# A nanobody against a carrier domain-containing protein

The starting design is a 124-residue nanobody that meets its target, a carrier domain-containing protein, with all three CDR loops.

Target sequence: MNISQEVLRVVDEVLSLNGRSATFTRDTPLLGAIPELDSMAVVTLITTLEEQFGLVVDDDDIDGSTFATVGSLTDFVSSKLAT

Starting design: QVQLVESGGGLVQPGGSLRLSCAASGFTSSLLMMAWFRQAPGKEREGVSWLTTGGGRATYVDSVKDRFTISRHNANNTVYLQMNMLKPEDTAIYYCAALKLVRRLGQLQPTIYWGQGTQVTVSS

Co-folded model of the target and the binder:
């Protein structure tokens, strides 16, 4: 499983980016930079990631750093899978 | 719970400056964004500026762009709004807000916490 590829696929799908994620890198900013990523989109993204990766995400695990960049979101998913 | 306390409002002449502060306390480690809203007499509350807690990305409505600056003190959960070149139309109650995701009965929901507001009056 390539975690970064799966995270990007979910981001692209949830935000309806139509393949724009192909240009994203780990440093690509998310929250505050992509207008499609509003508060409801953040909820959908987390719930989709929980379902796709079999994660249990506590609401206290989520802050603005989680969604700062593609890299931070990927690292968050990786850390949840390691536990 | 998250508690927000604004300060720094007051009376100022047109062209003047004010710095608003918002101190956040409680369970603040999981906030997504902090923001400033304002409500002028007889008008609906409107967003002014907001700041992501992780990446520090700032956004402004057009009417305040280049005059207002939102910032955050790294050592505490205090958000500031530096207001320069103030105009009479900036007169309003200014509210601090914070966004957190809260899971209730298995369902994740966005929740907004509000301060009590601080009055800003721009008049000669």
């Amino acid at each position: 499983m390539n975690i970064s590829q799966e995270v990007l696929r979910v981001v692209d799908e949830v935000l309806s980016l139509n393949g724009r994620s192909a240009t994203f890198t780990r440093d690509t900013p998310l929250l505050g930079a992509i207008p499609e990523l509003d508060s409801m989109a953040v909820v959908t993204l987390i719930t989709t990631l929980e379902e796709q990766f079999g994660l249990v995400v506590d609401d206290d695990d989520i802050d603005g750093s989680t969604f700062a960049t593609v890299g931070s979101l990927t690292d968050f998913v990786s850390s949840k899978l390691a536990t | 719970q998250v508690q927000l306390v604004e300060s720094g409002g007051g009376l100022v002449q047109p062209g003047g400056s004010l710095r608003l502060s918002c101190a956040a306390s409680g369970f603040t480690s999981s906030l997504l964004m902090m923001a400033w809203f304002r409500q002028a007499p007889g008008k609906e509350r409107e967003g002014v500026s907001w700041l992501t807690t992780g990446g520090g990305r700032a956004t402004y409505v057009d009417s305040v762009k280049d005059r207002f600056t939102i910032s955050r003190h790294n050592a505490n959960n205090t958000v500031y709004l530096q207001m320069n070149m103030l105009k009479p139309e900036d007169t309003a109650i200014y509210y601090c807000a914070a966004l957190k995701l809260v899971r209730r009965l298995g369902q994740l929901q966005p929740t907004i916490y509000w301060g009590q507001g601080t009055q800003v009056t721009v008049s000669s």

Numbering runs sequentially along each chain, without an antibody scheme. CDR1 and CDR2 rest on target loops around Leu31 and Gly64, while CDR3 covers the helical face from Ser39 to Glu50 and reaches Asp59. All structures and binding effects here are computed, not measured.

Each step mutates the template, the best design so far. Mutated residues belong to the binder, and their partners to the target.

## CDR3 and its neighbouring loops

Problem 1. CDR3 Arg103 forms a salt bridge with target Glu50 and hydrogen bonds with Val57 and Asp59; Leu108 contacts Val43 and Ile46. Would R103H with L108Y hurt the predicted grip?

Solution. Yes, severely. No reliable pose emerges. Histidine, shorter and mostly neutral, probably cannot replace the salt bridge, though tyrosine may also contribute.

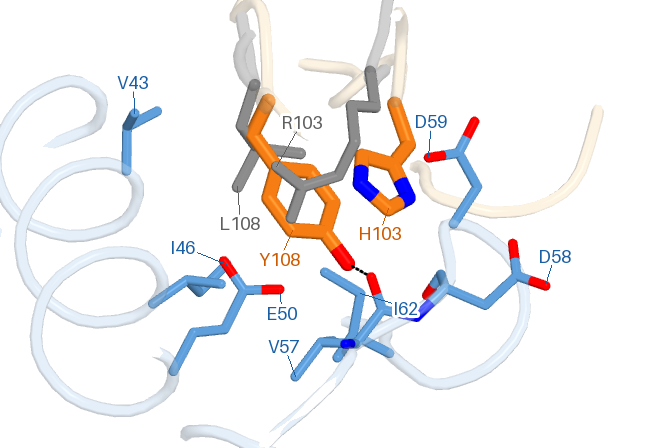
L108Y and R103H near target Ile46, Glu50 and Asp59, with old side chains gray, new ones orange and target residues blue. The close-ups each come from a single predicted structure, whose polar contacts are dashed; the discussion ignores those that don't recur across predictions.

Problem 2. CDR2 Thr52 lies against target Leu31, and Arg103 pairs with Glu50. After T52D and R103I, how well is the nanobody predicted to bind?

Solution. Far less well, with no trustworthy pose. Isoleucine removes a charge beside acidic residues, and aspartate adds one beside a hydrophobic residue; either could be costly.

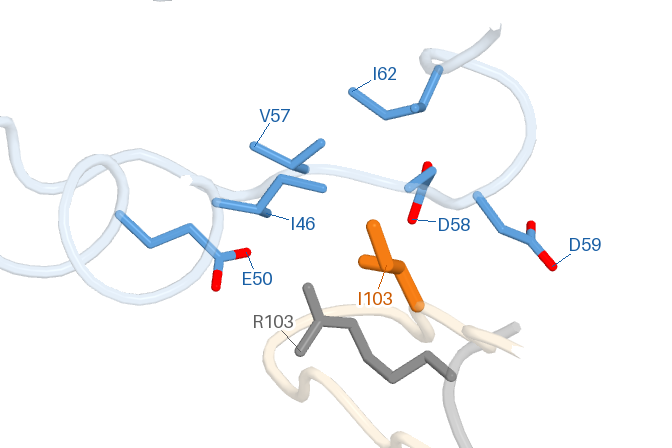
R103I near target Glu50, Val57 and Asp59.

Problem 3. Thr52 touches target Leu31, and CDR3 Leu101 touches Val43 and Ile62. Does T52D with L101Y strengthen or weaken the modelled complex?

Solution. It weakens it greatly, leaving the pose uncertain. Aspartate is again suspect, but tyrosine may also crowd the hydrophobic patch.

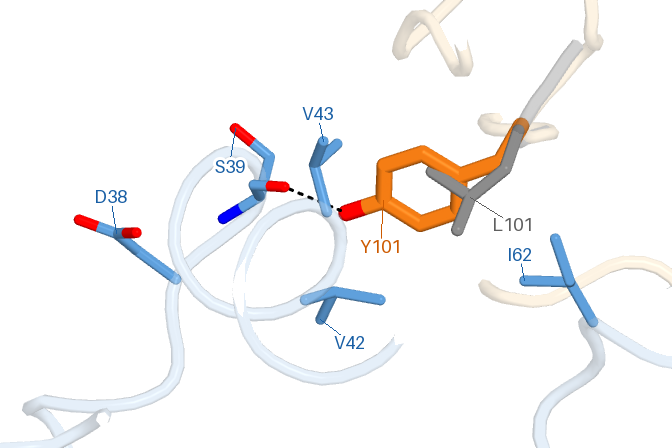
L101Y near target Val42, Val43 and Ile62.

Problem 4. In CDR1, Ser30 meets target Asp60, and Leu32 meets Leu31, Asp63 and Phe67. Would S30N with L32R hurt the predicted grip?

Solution. Yes, badly. The model finds no convincing placement, perhaps because charged arginine suits Phe67's surroundings poorly.

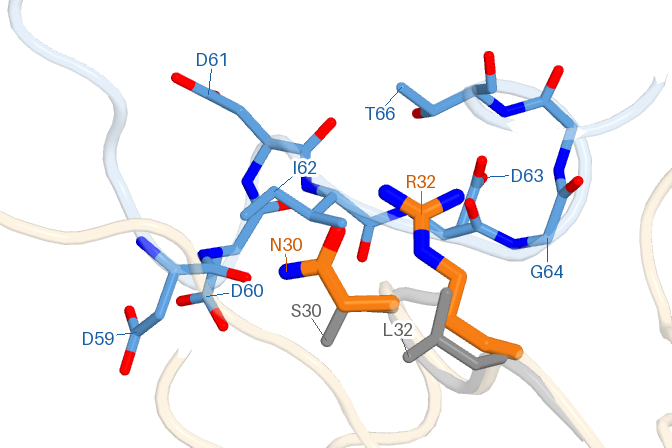
L32R and S30N, laid onto the template's pose, near target Asp60, Asp63 and Gly64.

## The target's loops and acidic edge

Problem 5. In CDR2, Thr52 contacts target Leu31, and Arg57 covers Pro29, Gly32 and Ala33. After T52I and R57Y, how well should the nanobody bind?

Solution. Less well, the prediction says. Ile52 keeps Leu31, while Tyr57 keeps only Gly32 and Ala33. These small differences do not clearly explain the decline.

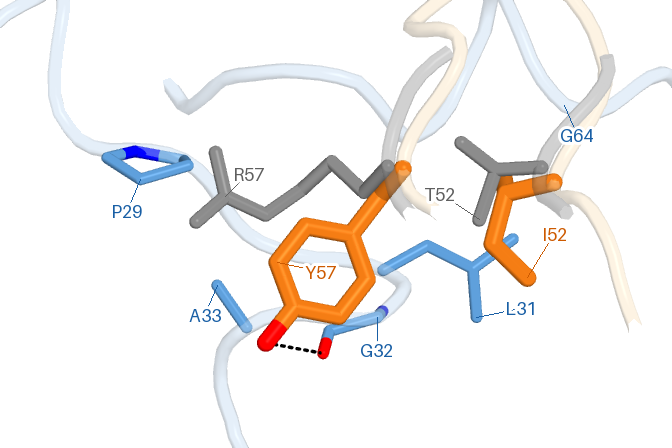
R57Y and T52I near target Pro29, Leu31, Gly32 and Ala33.

Problem 6. Arg57 covers target Pro29, Gly32 and Ala33; Arg103 engages Glu50, Val57 and Asp59. Does R57I with R103K strengthen or weaken the modelled complex?

Solution. It strengthens it, and this becomes the template. Ile57 also lets go of Pro29, so that loss alone is unlikely to explain step 5. Lys103 keeps both hydrogen bonds and moves the salt bridge to Asp58. Target Gly64 gains a backbone bond with binder Gly54 and loses one with binder Leu31. Plausibly isoleucine suits the nonpolar loop while lysine preserves a useful charge.

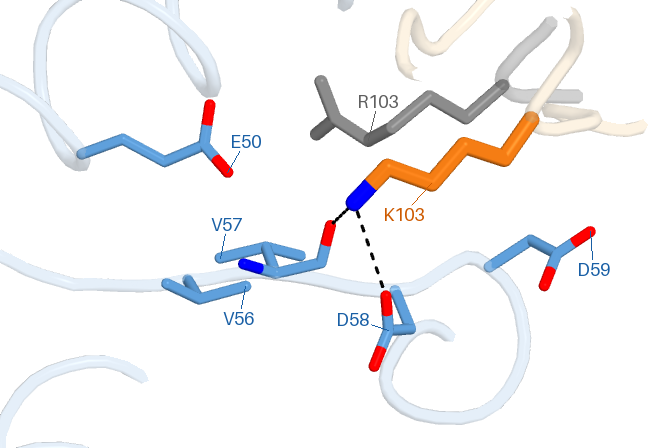
R103K near target Glu50, Val57, Asp58 and Asp59.

Problem 7. CDR1 Ser29 shares a backbone hydrogen bond with target Gly64, and Leu108 now touches Ile46 and Asp59. Would S29V with L108S hurt the predicted grip?

Solution. Yes, sharply, and no dependable pose remains. Serine may leave the helix uncovered, or valine may distort CDR1.

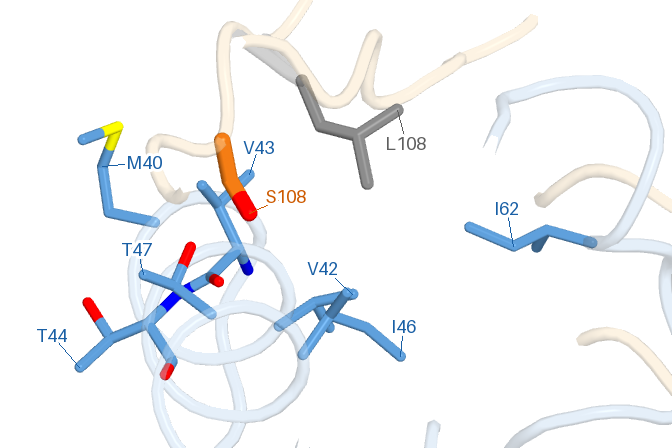
L108S, laid onto the template's pose, near target Val43, Ile46 and Ile62.

Problem 8. In CDR1, Ser30 grazes target Ile62 and Asp63, and Met33 rests on Leu31. After S30L and M33Y, how well is the nanobody predicted to bind?

Solution. Less well. Leu30 gains packing and a backbone hydrogen bond with Ile62, and Tyr33 keeps Leu31, so the contacts leave the decline unexplained.

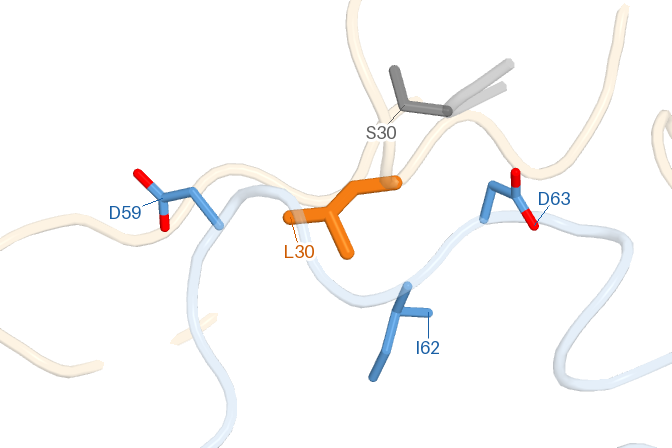
S30L near target Asp59, Ile62 and Asp63.

## The helical face and the Phe67 patch

Problem 9. In CDR3, Leu108 touches target Ile46 and Asp59, while Ile112 has no lasting partner. Does L108W with I112Y strengthen or weaken the modelled complex?

Solution. It strengthens it, and both mutations join the template. Trp108 spreads across Val43, Ile46, Val57, Asp58, Asp59 and Ile62 and hydrogen bonds to Glu50. Tyr112 just brushes Ser39, and Lys103 returns to Glu50. Tryptophan's broad ring and NH donor seem suited to this mixed surface, although neither mutation is tested alone.

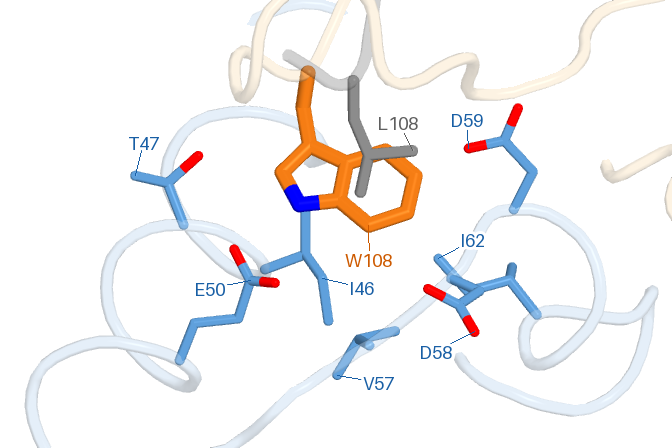
L108W near target Ile46, Glu50, Val57 and Ile62.

Problem 10. Leu32 sits against target Phe67, and Thr52 against Leu31. Would L32A with T52V hurt the predicted grip?

Solution. Yes, greatly. Ala32 loses Phe67, while Val52 contacts Leu31 and Gly64. New hydrogen bonds form nearby, but binder Ser29 and Gly54 both release Gly64. Alanine may be too small to seat these loops.

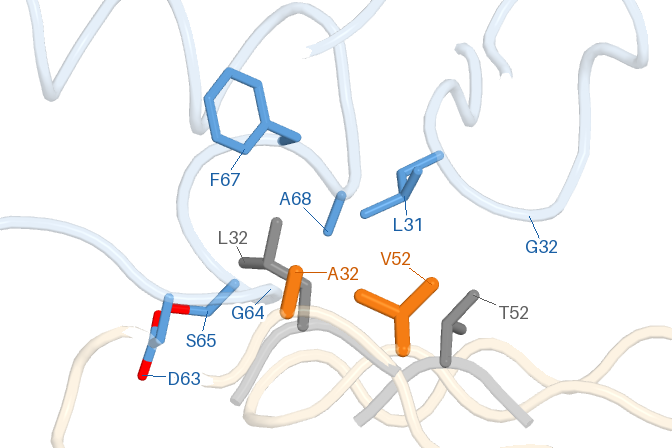
L32A and T52V near target Leu31, Gly64 and Phe67.

Problem 11. Leu32 contacts target Phe67, Thr52 contacts Leu31, Leu101 contacts Val42 and Phe67, and CDR3 Gln109 skims Val43. After L32N, T52I, L101G and Q109N, how well should the nanobody bind?

Solution. Far less well in the prediction, which yields no credible pose. Removing both leucines from Phe67 is a likely cause.

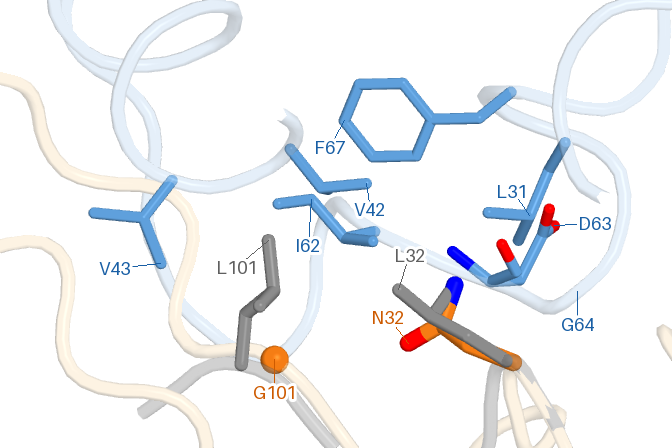
L32N and L101G, laid onto the template's pose, near target Val42, Ile62 and Phe67.

## Around target Gly64 and Ser39

Problem 12. CDR2 Gly54 bonds backbone to backbone with target Gly64; CDR3 Pro110 lies on Ser39, Met40 and Val43. Does G54L with P110R strengthen or weaken the modelled complex?

Solution. It weakens it. Leu54 trades that bond for contact with Ser65 and Ala68, and Arg110 hydrogen bonds to Ser39 but leaves Val43. Glycine's flexibility or proline's rigidity may matter more than the new contacts.

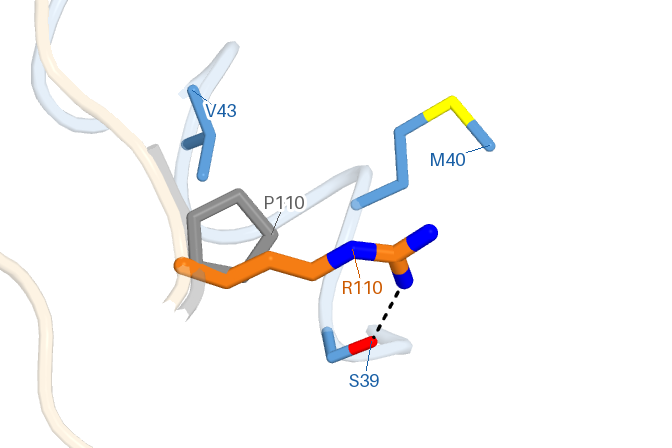
P110R near target Ser39, Met40 and Val43.

Problem 13. In CDR2, Thr52 touches target Leu31, Thr53 grazes Gly64 and Gly55 grazes Ala68; in CDR3, Leu101 contacts Val42 and Phe67. Would T52S, T53V, G55N and L101I hurt the predicted grip?

Solution. No, they improve it, and all enter the template. Ser52 hydrogen bonds to the backbone of target Leu31, and Asn55 to those of Leu31 and Ala68. Val53 remains peripheral, while Ile101 adds Ile62. Small polar groups satisfying exposed backbone, together with fuller hydrophobic packing, could explain the gain.

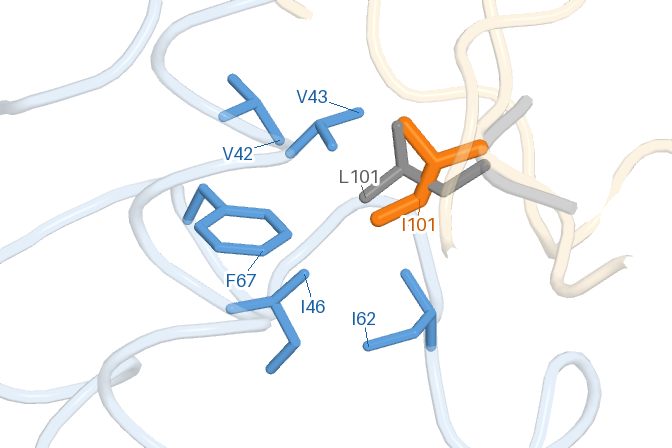
L101I near target Val42, Ile62 and Phe67.

Problem 14. Leu32 touches target Phe67, Asn55 bonds to Leu31 and Ala68, Ile101 contacts Val42, Ile62 and Phe67, and Gln109 skims Val43. After L32K, N55P, I101M and Q109R, how well is the nanobody predicted to bind?

Solution. Far less well, with no settled pose. Proline cannot donate asparagine's hydrogen bonds, and lysine brings charge to Phe67, though any of the four could contribute.

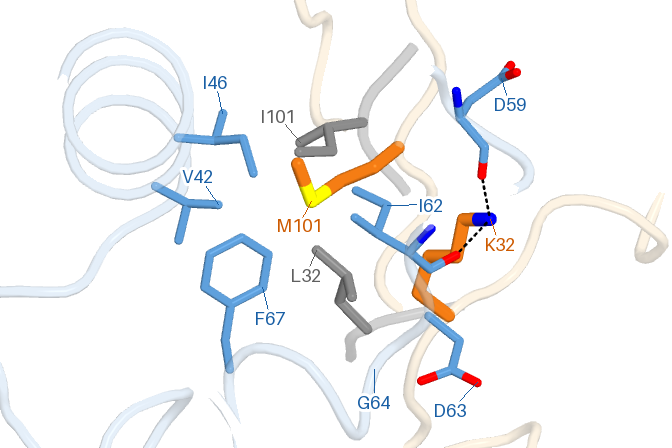
L32K and I101M near target Val42, Ile62 and Phe67.

Problem 15. Gly54 bonds to target Gly64, Ile57 covers Pro29, Gly32 and Ala33, Pro110 lies on Ser39 and Met40, and Tyr112 now hydrogen bonds to Ser39. Do G54D, I57V, P110R and Y112F strengthen or weaken the modelled complex?

Solution. They weaken it greatly. Asp54 touches Gly64 without the backbone bond, Val57 of the binder loses Pro29, and Phe112 lacks the hydroxyl for Ser39. Arg110 bonds to Ser39 but, as in step 12, apparently cannot compensate.

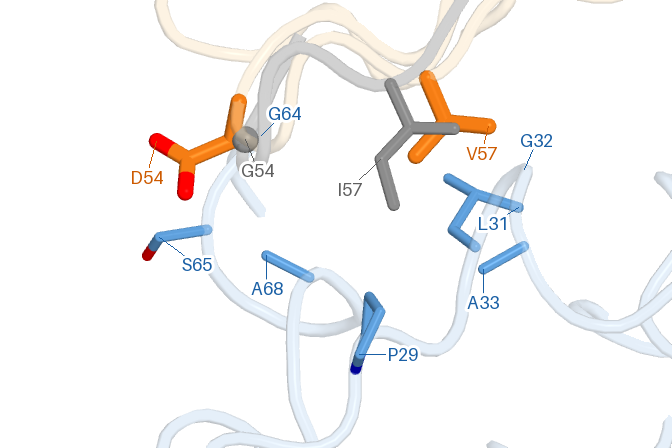
I57V and G54D near target Pro29, Gly32, Ala33 and Gly64.

## Target Phe67 and Glu50

Problem 16. Leu32 contacts target Phe67, CDR3 Val102 brushes Asp59, Lys103 engages Glu50, Val57 and Asp59, and Tyr112 bonds to Ser39. Would L32V, V102I, K103R and Y112I hurt the predicted grip?

Solution. Yes, severely. Arg103 adds a salt bridge with Asp59 and Ile102 changes little, but Ile112 leaves Ser39, and Val32 and Ile101 both lose Phe67. Those losses probably outweigh the extra ion pair.

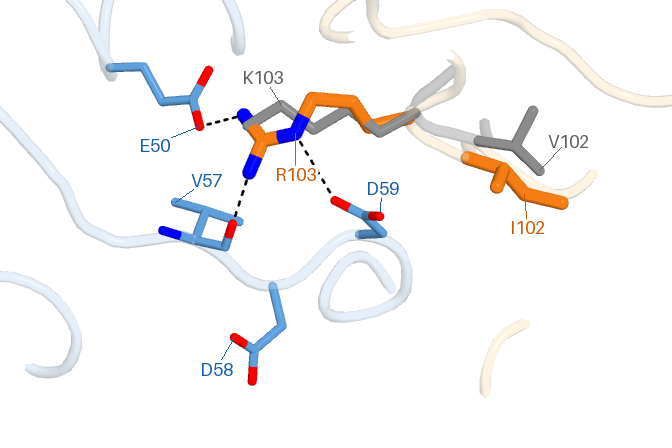
K103R and V102I near target Glu50, Val57 and Asp59.

Problem 17. Leu32 rests on target Phe67, and Trp108 spans Val43 to Ile62 while bonding to Glu50. After L32E and W108T, how well is the nanobody predicted to bind?

Solution. Far less well, without a reliable pose. Threonine seems too small for tryptophan's site, and glutamate brings negative charge toward an already acidic target.

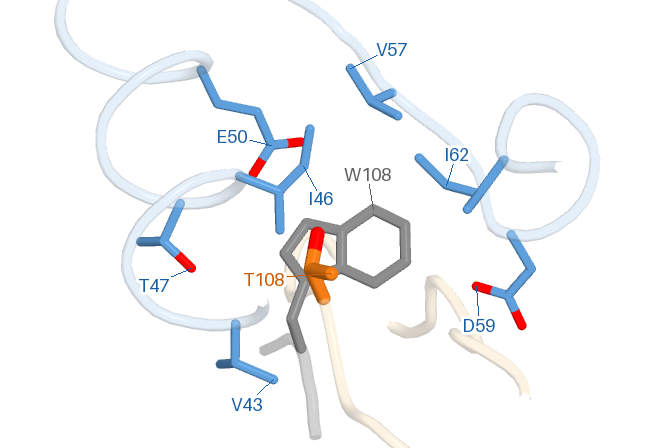
W108T, laid onto the template's pose, near target Ile46, Glu50 and Ile62.

## What this target wants

The best design comes from step 13 and carries T52S, T53V, G55N, R57I, L101I, R103K, L108W and I112Y. It is predicted to bind far better than the start, with a confidently modelled interface.

Final design: QVQLVESGGGLVQPGGSLRLSCAASGFTSSLLMMAWFRQAPGKEREGVSWLSVGNGIATYVDSVKDRFTISRHNANNTVYLQMNMLKPEDTAIYYCAALKIVKRLGQWQPTYYWGQGTQVTVSS

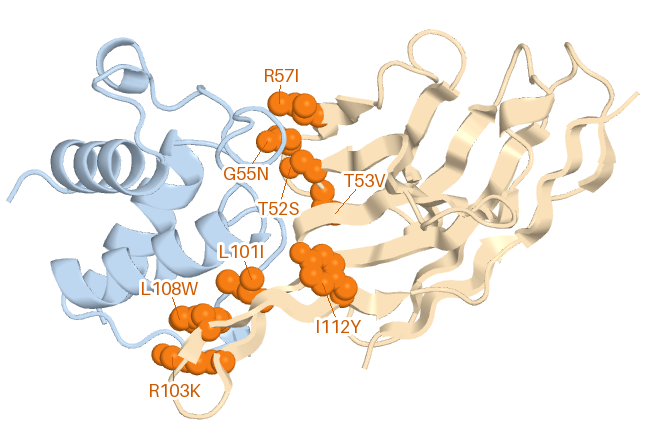
The final complex, with the target pale blue, the binder pale orange and side chains that differ from the start as orange spheres.

The predictions favor a hydrophobic centre: binder Leu32 and Ile101 against target Phe67, and Trp108 across the surface around Ile46. Beside it, they favor a long positive side chain at binder position 103, facing target Glu50.

In CDR2, they favor Gly54 bonding to target Gly64, small polar Ser52 and Asn55 bonding to target backbone, and Ile57 over Pro29, Gly32 and Ala33. Binder Ser29 also holds Gly64, Met33 covers target Leu31, and Pro110 and Tyr112 meet Ser39.

The predictions disfavor smaller or charged replacements for binder Leu32, small residues at 108, loss of charge at 103, aspartate at 52, and replacing Gly54 or Pro110. Because every step combines mutations, these preferences for single positions remain inferences.